Interviewer: The target is the Fe-S assembly protein IscX from Planctomycetota: MTDTFHWLDVQRIAEELNDTHPDLDPLHVNFVDLKNMVMNLEGFEEQPGHPVNERILEAIQQHWIEERDG

The starting antibody Fv, numbered sequentially along each chain, is: VH: QVQLQQWGAGLLKPSETLSLTCAVYGGSISGDKLSWIRQPPGKGLEWIGEIYGSGNTSYNPSLKSRVTMSVDTSKNQFSLKVSSVTAADTAVYFCARTNKDDAEDTVWGKGTTVTVSS VL: QSVLTQPPSASGTPGQRVSISCSGSSSNIGSFAVWWYQQLPGTAPKLLIFFGKYRPSGVPDRFSGSKSGTSASLAISGLRSEDEADYYCAADEKDMYTWVFGTGTKVTVL

Backbone model:
Amino acid sequence: MTDTFHWLDVQRIAEELNDTHPDLDPLHVNFVDLKNMVMNLEGFEEQPGHPVNERILEAIQQHWIEERDG
Amino acid sequence: QVQLQQWGAGLLKPSETLSLTCAVYGGSISGDKLSWIRQPPGKGLEWIGEIYGSGNTSYNPSLKSRVTMSVDTSKNQFSLKVSSVTAADTAVYFCARTNKDDAEDTVWGKGTTVTVSS
Amino acid sequence: QSVLTQPPSASGTPGQRVSISCSGSSSNIGSFAVWWYQQLPGTAPKLLIFFGKYRPSGVPDRFSGSKSGTSASLAISGLRSEDEADYYCAADEKDMYTWVFGTGTKVTVL
Repeated sequence: MTDTFHWLDVQRIAEELNDTHPDLDPLHVNFVDLKNMVMNLEGFEEQPGHPVNERILEAIQQHWIEERDG
Repeated sequence: QVQLQQWGAGLLKPSETLSLTCAVYGGSISGDKLSWIRQPPGKGLEWIGEIYGSGNTSYNPSLKSRVTMSVDTSKNQFSLKVSSVTAADTAVYFCARTNKDDAEDTVWGKGTTVTVSS
Repeated sequence: QSVLTQPPSASGTPGQRVSISCSGSSSNIGSFAVWWYQQLPGTAPKLLIFFGKYRPSGVPDRFSGSKSGTSASLAISGLRSEDEADYYCAADEKDMYTWVFGTGTKVTVL
């Protein structure tokens, strides 16, 4: 079974970012860097019909902040 | 530091198109979240929609068929159109800007009162 | 469409603590951070709390936000007469990737 995730899996992405970038402050991350960090996550695969946009990046950032605080 | 100034016709007849513009001073709007919100008299806030510099938009589903937003980065302005207005569109309309990299940098315009005659 | 439900009013005397609830669902408050806005009479709203609990510069620390499950709360400690305003919660909505405001709470200082 392949454990993969894509742009709409915002909670999973946030968990992976928090694990792989513990020294970064998610409150002040810019969206270009955020997109690149997500695309470099192990198990991340883009899917047709689920493109990234600013709204999705904002959602990922919000979940990452909560994960860090949590 | 950042300030918003908004304008447009305040009195409309039913079936006309509402057209509002918001100008941003003290900072570029490139890449930012640019929003429109309205408030009918004596009622709460209703989100109309937002647009980003990429052209990506998101609209309130109940208004989506009648709403168009646009951005003109050369003038540092963004705009709202609402077609086929009725008395239910009577409200104060606010524009808002949130810096894409610093969400606490969120500023609202002072509002434009729009009245749709019956 | 999802709705964020707030009590229509809340009140207290100066110095008291007032809490405002904001009830949502798993597709909004359960998935995303809650934002709070203050609207003084006759003015535009202003950002009070962003990303659930952070305060913009100039917002006093007697305003605090919290969240549990699908419900959020704004607390105002040390209530002052200038806090008399309408307060709105807001959050993203996962199902349509839209934004939703709460119904609003009028805070009265007695």

Designer: Every structure here, and every gain, loss or lack of change, is computed rather than measured.

Interviewer: What does VH D101Q do?

Designer: It is expected to make little difference and is not kept. Aspartate and glutamine at this CDR-H3 position both rest against target Asn30, which suggests that contact needs no negative charge.

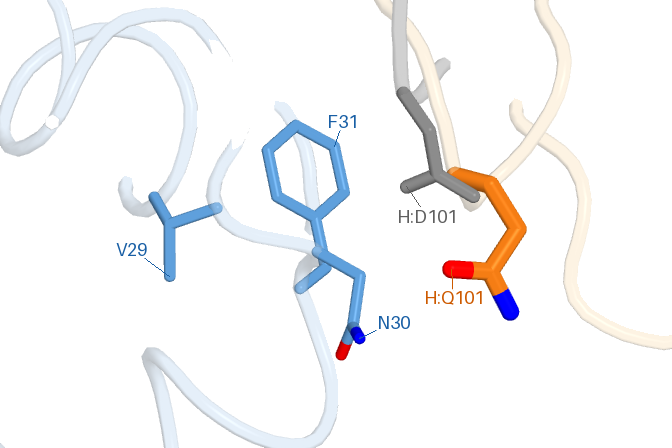
VH D101Q, with the old side chain gray, the new one orange, and target Val29, Asn30 and Phe31 blue. Only one of the repeated predictions is pictured each time, with dashes for its possible hydrogen bonds; only those that persist from model to model count as bonds in the text.

Interviewer: And VL F32Y, in CDR-L1?

Designer: The prediction is neutral, so phenylalanine stays. The ring's contact shifts from target Ala59 to Gln62, and VL Tyr54 loses touch with target Ile65. The added hydroxyl brings no evident advantage.

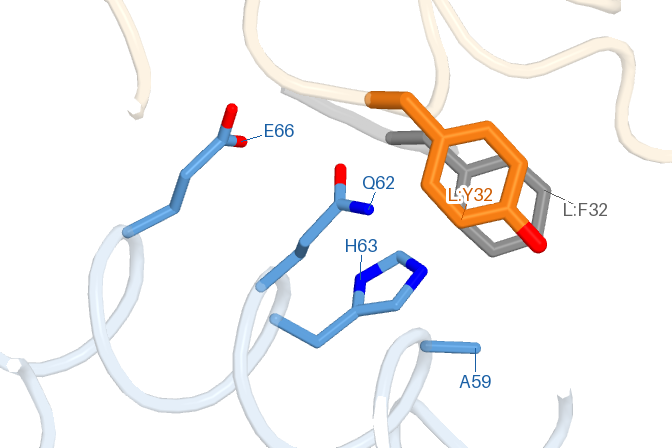
VL F32Y beside target Ala59, Gln62, His63 and Glu66.

Interviewer: How about VH Y52K + S54G, in CDR-H2?

Designer: That pair is expected to hurt badly and is dropped. VH Tyr52 lies against target Glu54 and hydrogen-bonds to target Glu58, while VH Ser54 hydrogen-bonds to target Glu54. The variant cannot be placed reliably, but losing the ring and both hydroxyls plausibly outweighs any attraction between lysine and those glutamates.

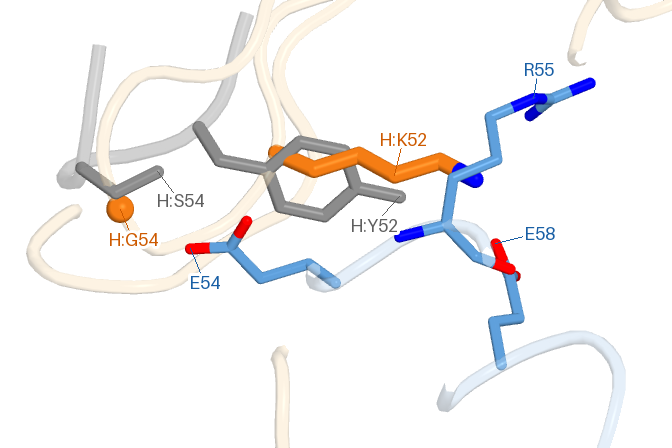
VH Y52K + S54G laid onto the earlier pose, with target Glu54, Arg55 and Glu58.

Interviewer: What happens with VL F51L + Y54I, in CDR-L2?

Designer: It is expected to hurt, so both rings stay. VL Phe51 covers target Leu27, Gln61, Gln62 and Ile65. VL Tyr54 meets target Leu27 and Ile65 and hydrogen-bonds to target Asp69. The new pose is uncertain, though smaller aliphatic side chains probably cover this patch less well, and isoleucine lacks the hydroxyl.

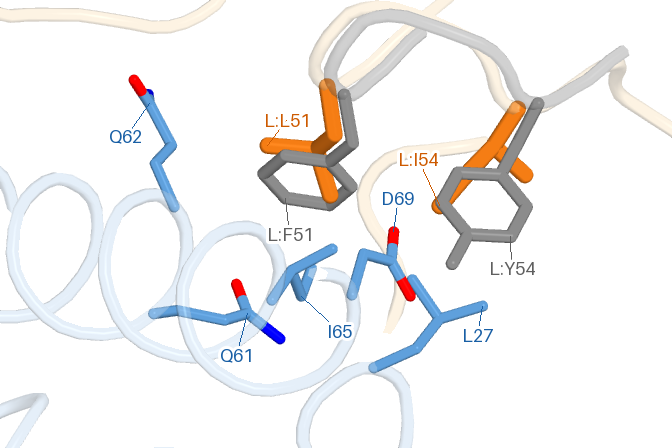
VL F51L + Y54I with target Leu27, Gln61, Gln62, Ile65 and Asp69.

Interviewer: And VL K53N + Y97V?

Designer: No real change is expected, and the pair is set aside. In CDR-L2, asparagine gives up lysine's salt bridge to target Asp69. In CDR-L3, tyrosine's packing against target Arg55 gives way to a backbone hydrogen bond, and VL Met96 reaches target Val10. The gains and losses may cancel.

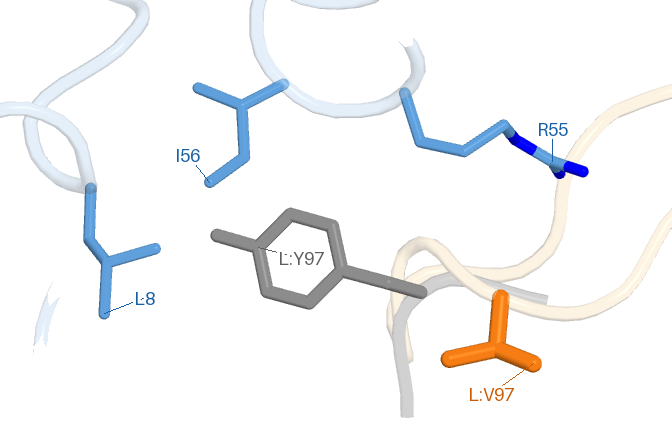
VL Y97V near target Leu8, Arg55 and Ile56.

Interviewer: What about VL M96L + Y97V?

Designer: This is expected to help, and it becomes the best design so far. VL Met96 has no stable contact, whereas leucine grazes target Leu8, Arg55, Ile56 and Ala59. VL Val97 again makes the backbone hydrogen bond to target Arg55. Leucine may suit this largely hydrophobic patch, but neither substitution is tested alone.

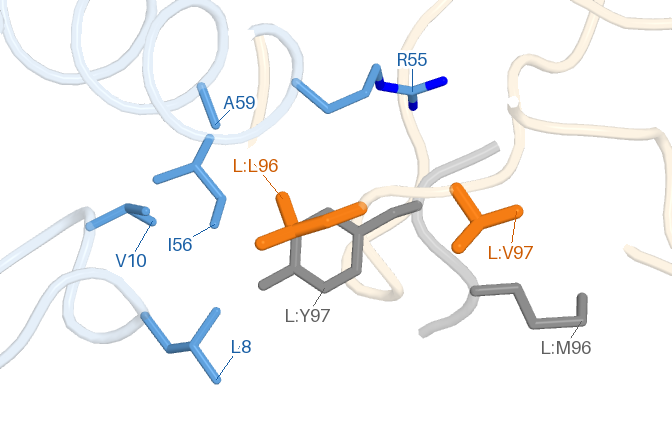
VL M96L + Y97V, the old binder laid onto the new pose, with target Leu8, Val10, Arg55, Ile56 and Ala59.

Interviewer: From there, what does VL V97S do?

Designer: It is expected neither to help nor to hurt, so valine remains. Serine only brushes target Arg55, and VL Leu96 takes over the backbone hydrogen bond. The loop seems to hold that arginine with little reliance on this side chain.

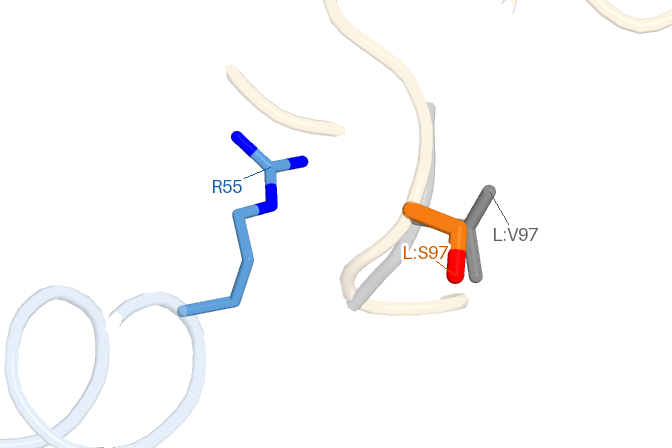
VL V97S beside target Arg55.

Interviewer: And VH N56K + VL F51D?

Designer: Together they are expected to hurt severely, and neither is kept. VH Asn56, in CDR-H2, touches target Asn53, and VL Phe51 covers the patch around target Leu27 and Ile65. No dependable pose emerges for the variant. Burying a carboxylate against hydrophobic residues is probably costly, though the lysine may share the blame.

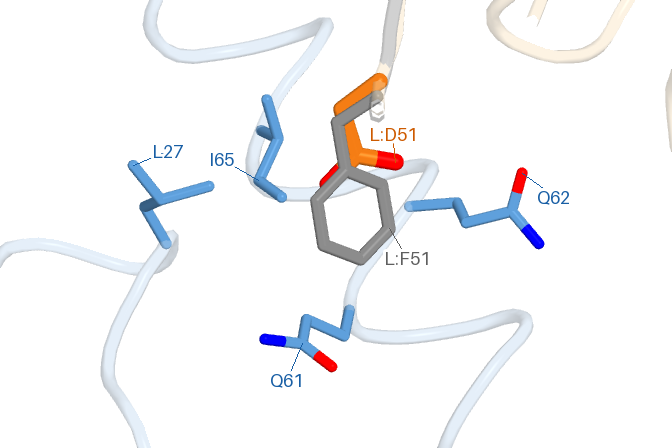
VL F51D laid onto the earlier pose, with target Leu27, Gln61, Gln62 and Ile65.

Interviewer: How does VH Y52M + VL T98S fare?

Designer: It is expected to hurt and is discarded. Methionine touches target Leu57, giving up tyrosine's packing against target Glu54 and Arg55 and its hydrogen bond to target Glu58. VH Ser54 also loses its bond to target Glu54. In CDR-L3, threonine and serine both just skim target Arg55, so the missing tyrosine is the likelier cause, though it is not isolated.

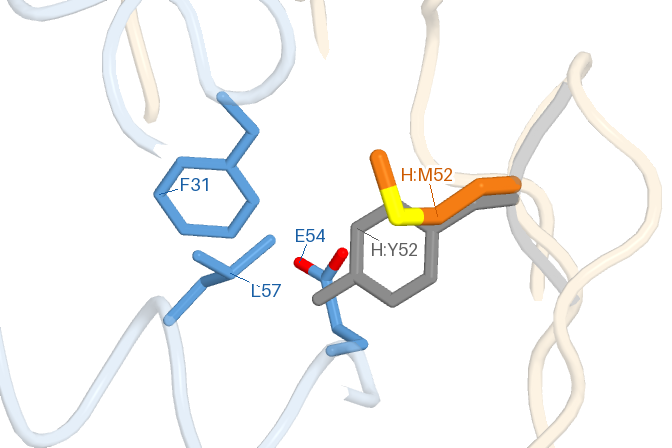
VH Y52M, the old binder laid onto the new pose, with target Phe31, Glu54 and Leu57.

Interviewer: What about VL G52N, in CDR-L2?

Designer: That substitution is expected to help and is carried forward. Glycine makes no lasting contact, while asparagine hydrogen-bonds to target Glu66, and VL Ala33 settles against target Gln62. An amide is a good donor for a carboxylate, which likely explains the gain.

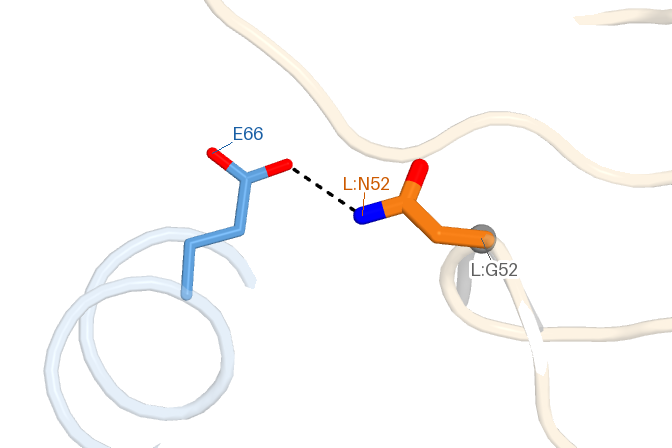
VL G52N beside target Glu66.

Interviewer: And VH S58R + VL Y54M?

Designer: The pair is expected to hurt a great deal and is left behind. VH Ser58, in CDR-H2, lightly touches target Arg55, while VL Tyr54 leans on target Leu27 and hydrogen-bonds to target Asp69. Without a trustworthy new pose, the reasons are inferred: the two arginines may repel, and methionine offers neither ring nor hydroxyl.

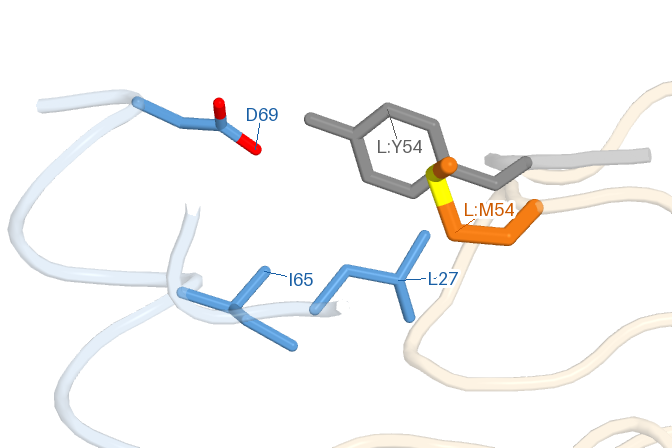
VL Y54M with target Leu27, Ile65 and Asp69.

Interviewer: What comes of VH E50D + K100L?

Designer: It is expected to help greatly, giving a new best design so far. In CDR-H3, lysine hardly reaches target Phe31, whereas leucine nestles against target Phe31, Glu54 and Glu58. In CDR-H2, the shorter aspartate keeps the salt bridge to target Arg55 without glutamate's close approach to target Glu58. VH Tyr52 gains a hydrogen bond to target Arg55, and VH Asp101 gains bonds to target Asn30 and the Phe31 backbone. Better packing and less repulsion may both contribute.

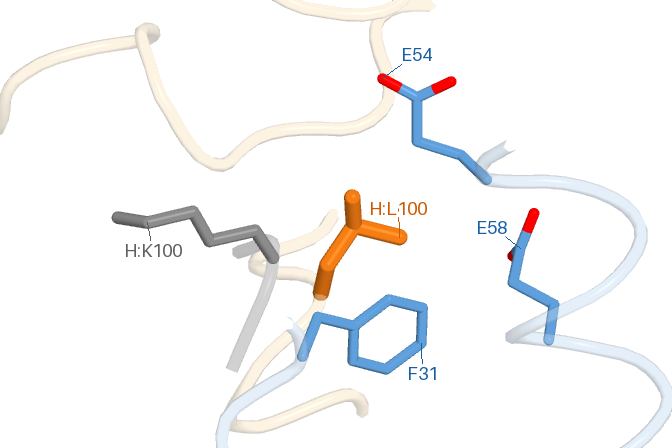
VH K100L with target Phe31, Glu54 and Glu58.

Interviewer: How about VH N56Y + VL L96A?

Designer: This trial is expected to hurt, so both positions stay as they are. VH Asn56 now hydrogen-bonds to target Glu54, and tyrosine trades that for packing and a hydrogen bond with target Asn53. Alanine takes over the backbone bond to target Arg55 from VL Val97 but lacks leucine's light hydrophobic contacts. Either change could be responsible.

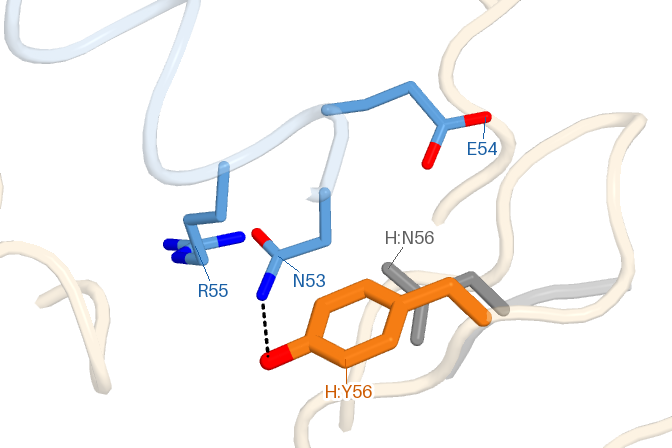
VH N56Y near target Asn53, Glu54 and Arg55.

Interviewer: And VH D102S, in CDR-H3?

Designer: The expected effect is negligible, and it is not adopted. Both side chains only graze target His28, suggesting a peripheral position. VL Phe50 loses contact with target Leu27 at no apparent cost.

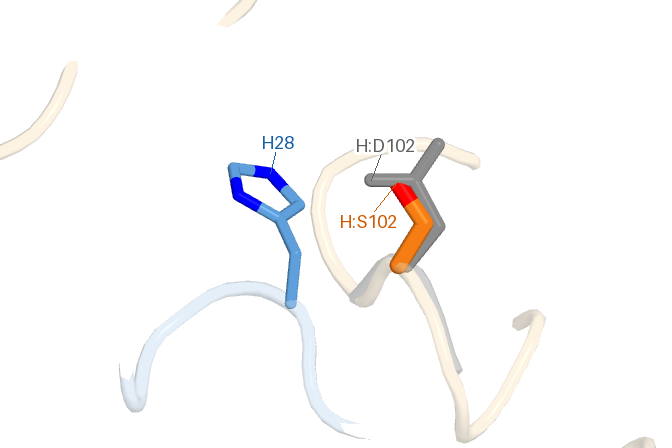
VH D102S beside target His28.

Interviewer: What does VH D101E + VL L96F do?

Designer: It is predicted to come out about level and is not kept. Glutamate retains the contacts with target Asn30 but loses the bond to the target's Phe31 backbone. Phenylalanine sits more fully than leucine against target Leu8, Val10 and Ala59, while VL Phe50 and Phe51 lose target Leu27 and Gln61, respectively. These shifts may offset each other.

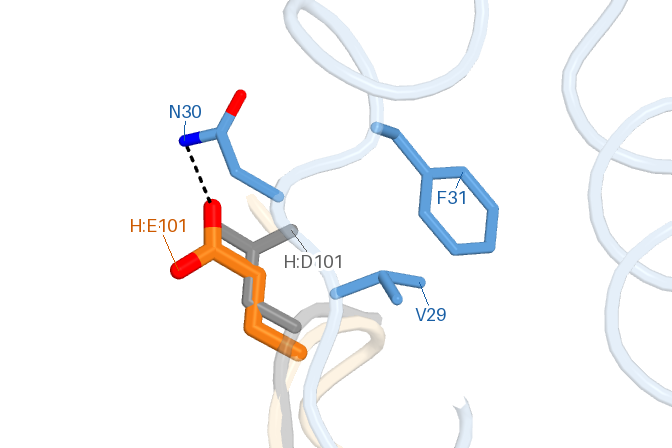
VH D101E with target Val29, Asn30 and Phe31.

Interviewer: Which design is best overall?

Designer: The one carrying VH E50D + K100L and VL G52N + M96L + Y97V, predicted to be far better than the start, with a confidently modelled interface: VH: QVQLQQWGAGLLKPSETLSLTCAVYGGSISGDKLSWIRQPPGKGLEWIGDIYGSGNTSYNPSLKSRVTMSVDTSKNQFSLKVSSVTAADTAVYFCARTNLDDAEDTVWGKGTTVTVSS VL: QSVLTQPPSASGTPGQRVSISCSGSSSNIGSFAVWWYQQLPGTAPKLLIFFNKYRPSGVPDRFSGSKSGTSASLAISGLRSEDEADYYCAADEKDLVTWVFGTGTKVTVL

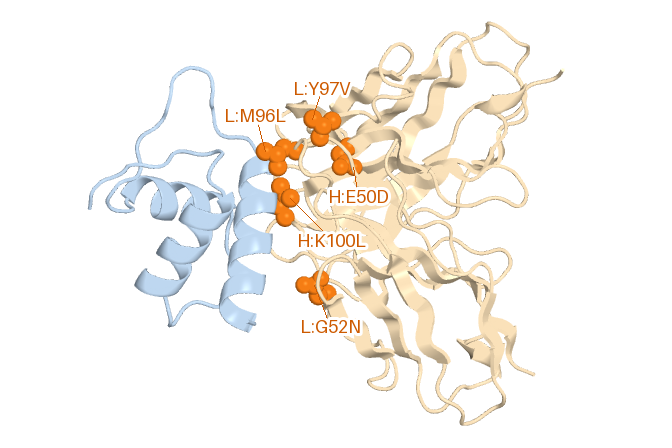
The whole final complex, with the target pale blue, the binder pale orange, and side chains that differ from the start as orange spheres.

Interviewer: What does this target want from a binder?

Designer: Around target Glu54, Arg55 and Glu58, the predictions favor matched charges and hydrogen bonds. VH Asp50 and VL Asp92 pair with the arginine, VH Lys33 pairs with target Glu58, and VH Tyr52 contacts all three, supported by small polar side chains at VH 54 and 56. Near target Asn30 and Phe31, they favor a hydrogen-bond acceptor at VH 101 and hydrophobic VH Leu100, whose benefit appears only alongside VH Asp50.

For the patch around target Leu27 and Ile65, they favor aromatic rings at VL 51 and 54, with VL Asn52 and Lys67 engaging target Glu66, and VL Lys53 and Tyr54 engaging target Asp69. A sizeable hydrophobic residue seems to suit VL 96, while VL 97 and VH 102 tolerate change.

The predictions disfavor variants that remove the rings at VH 52, VL 51 or VL 54, or add positive charge to CDR-H2, although each of those warnings rests on paired substitutions.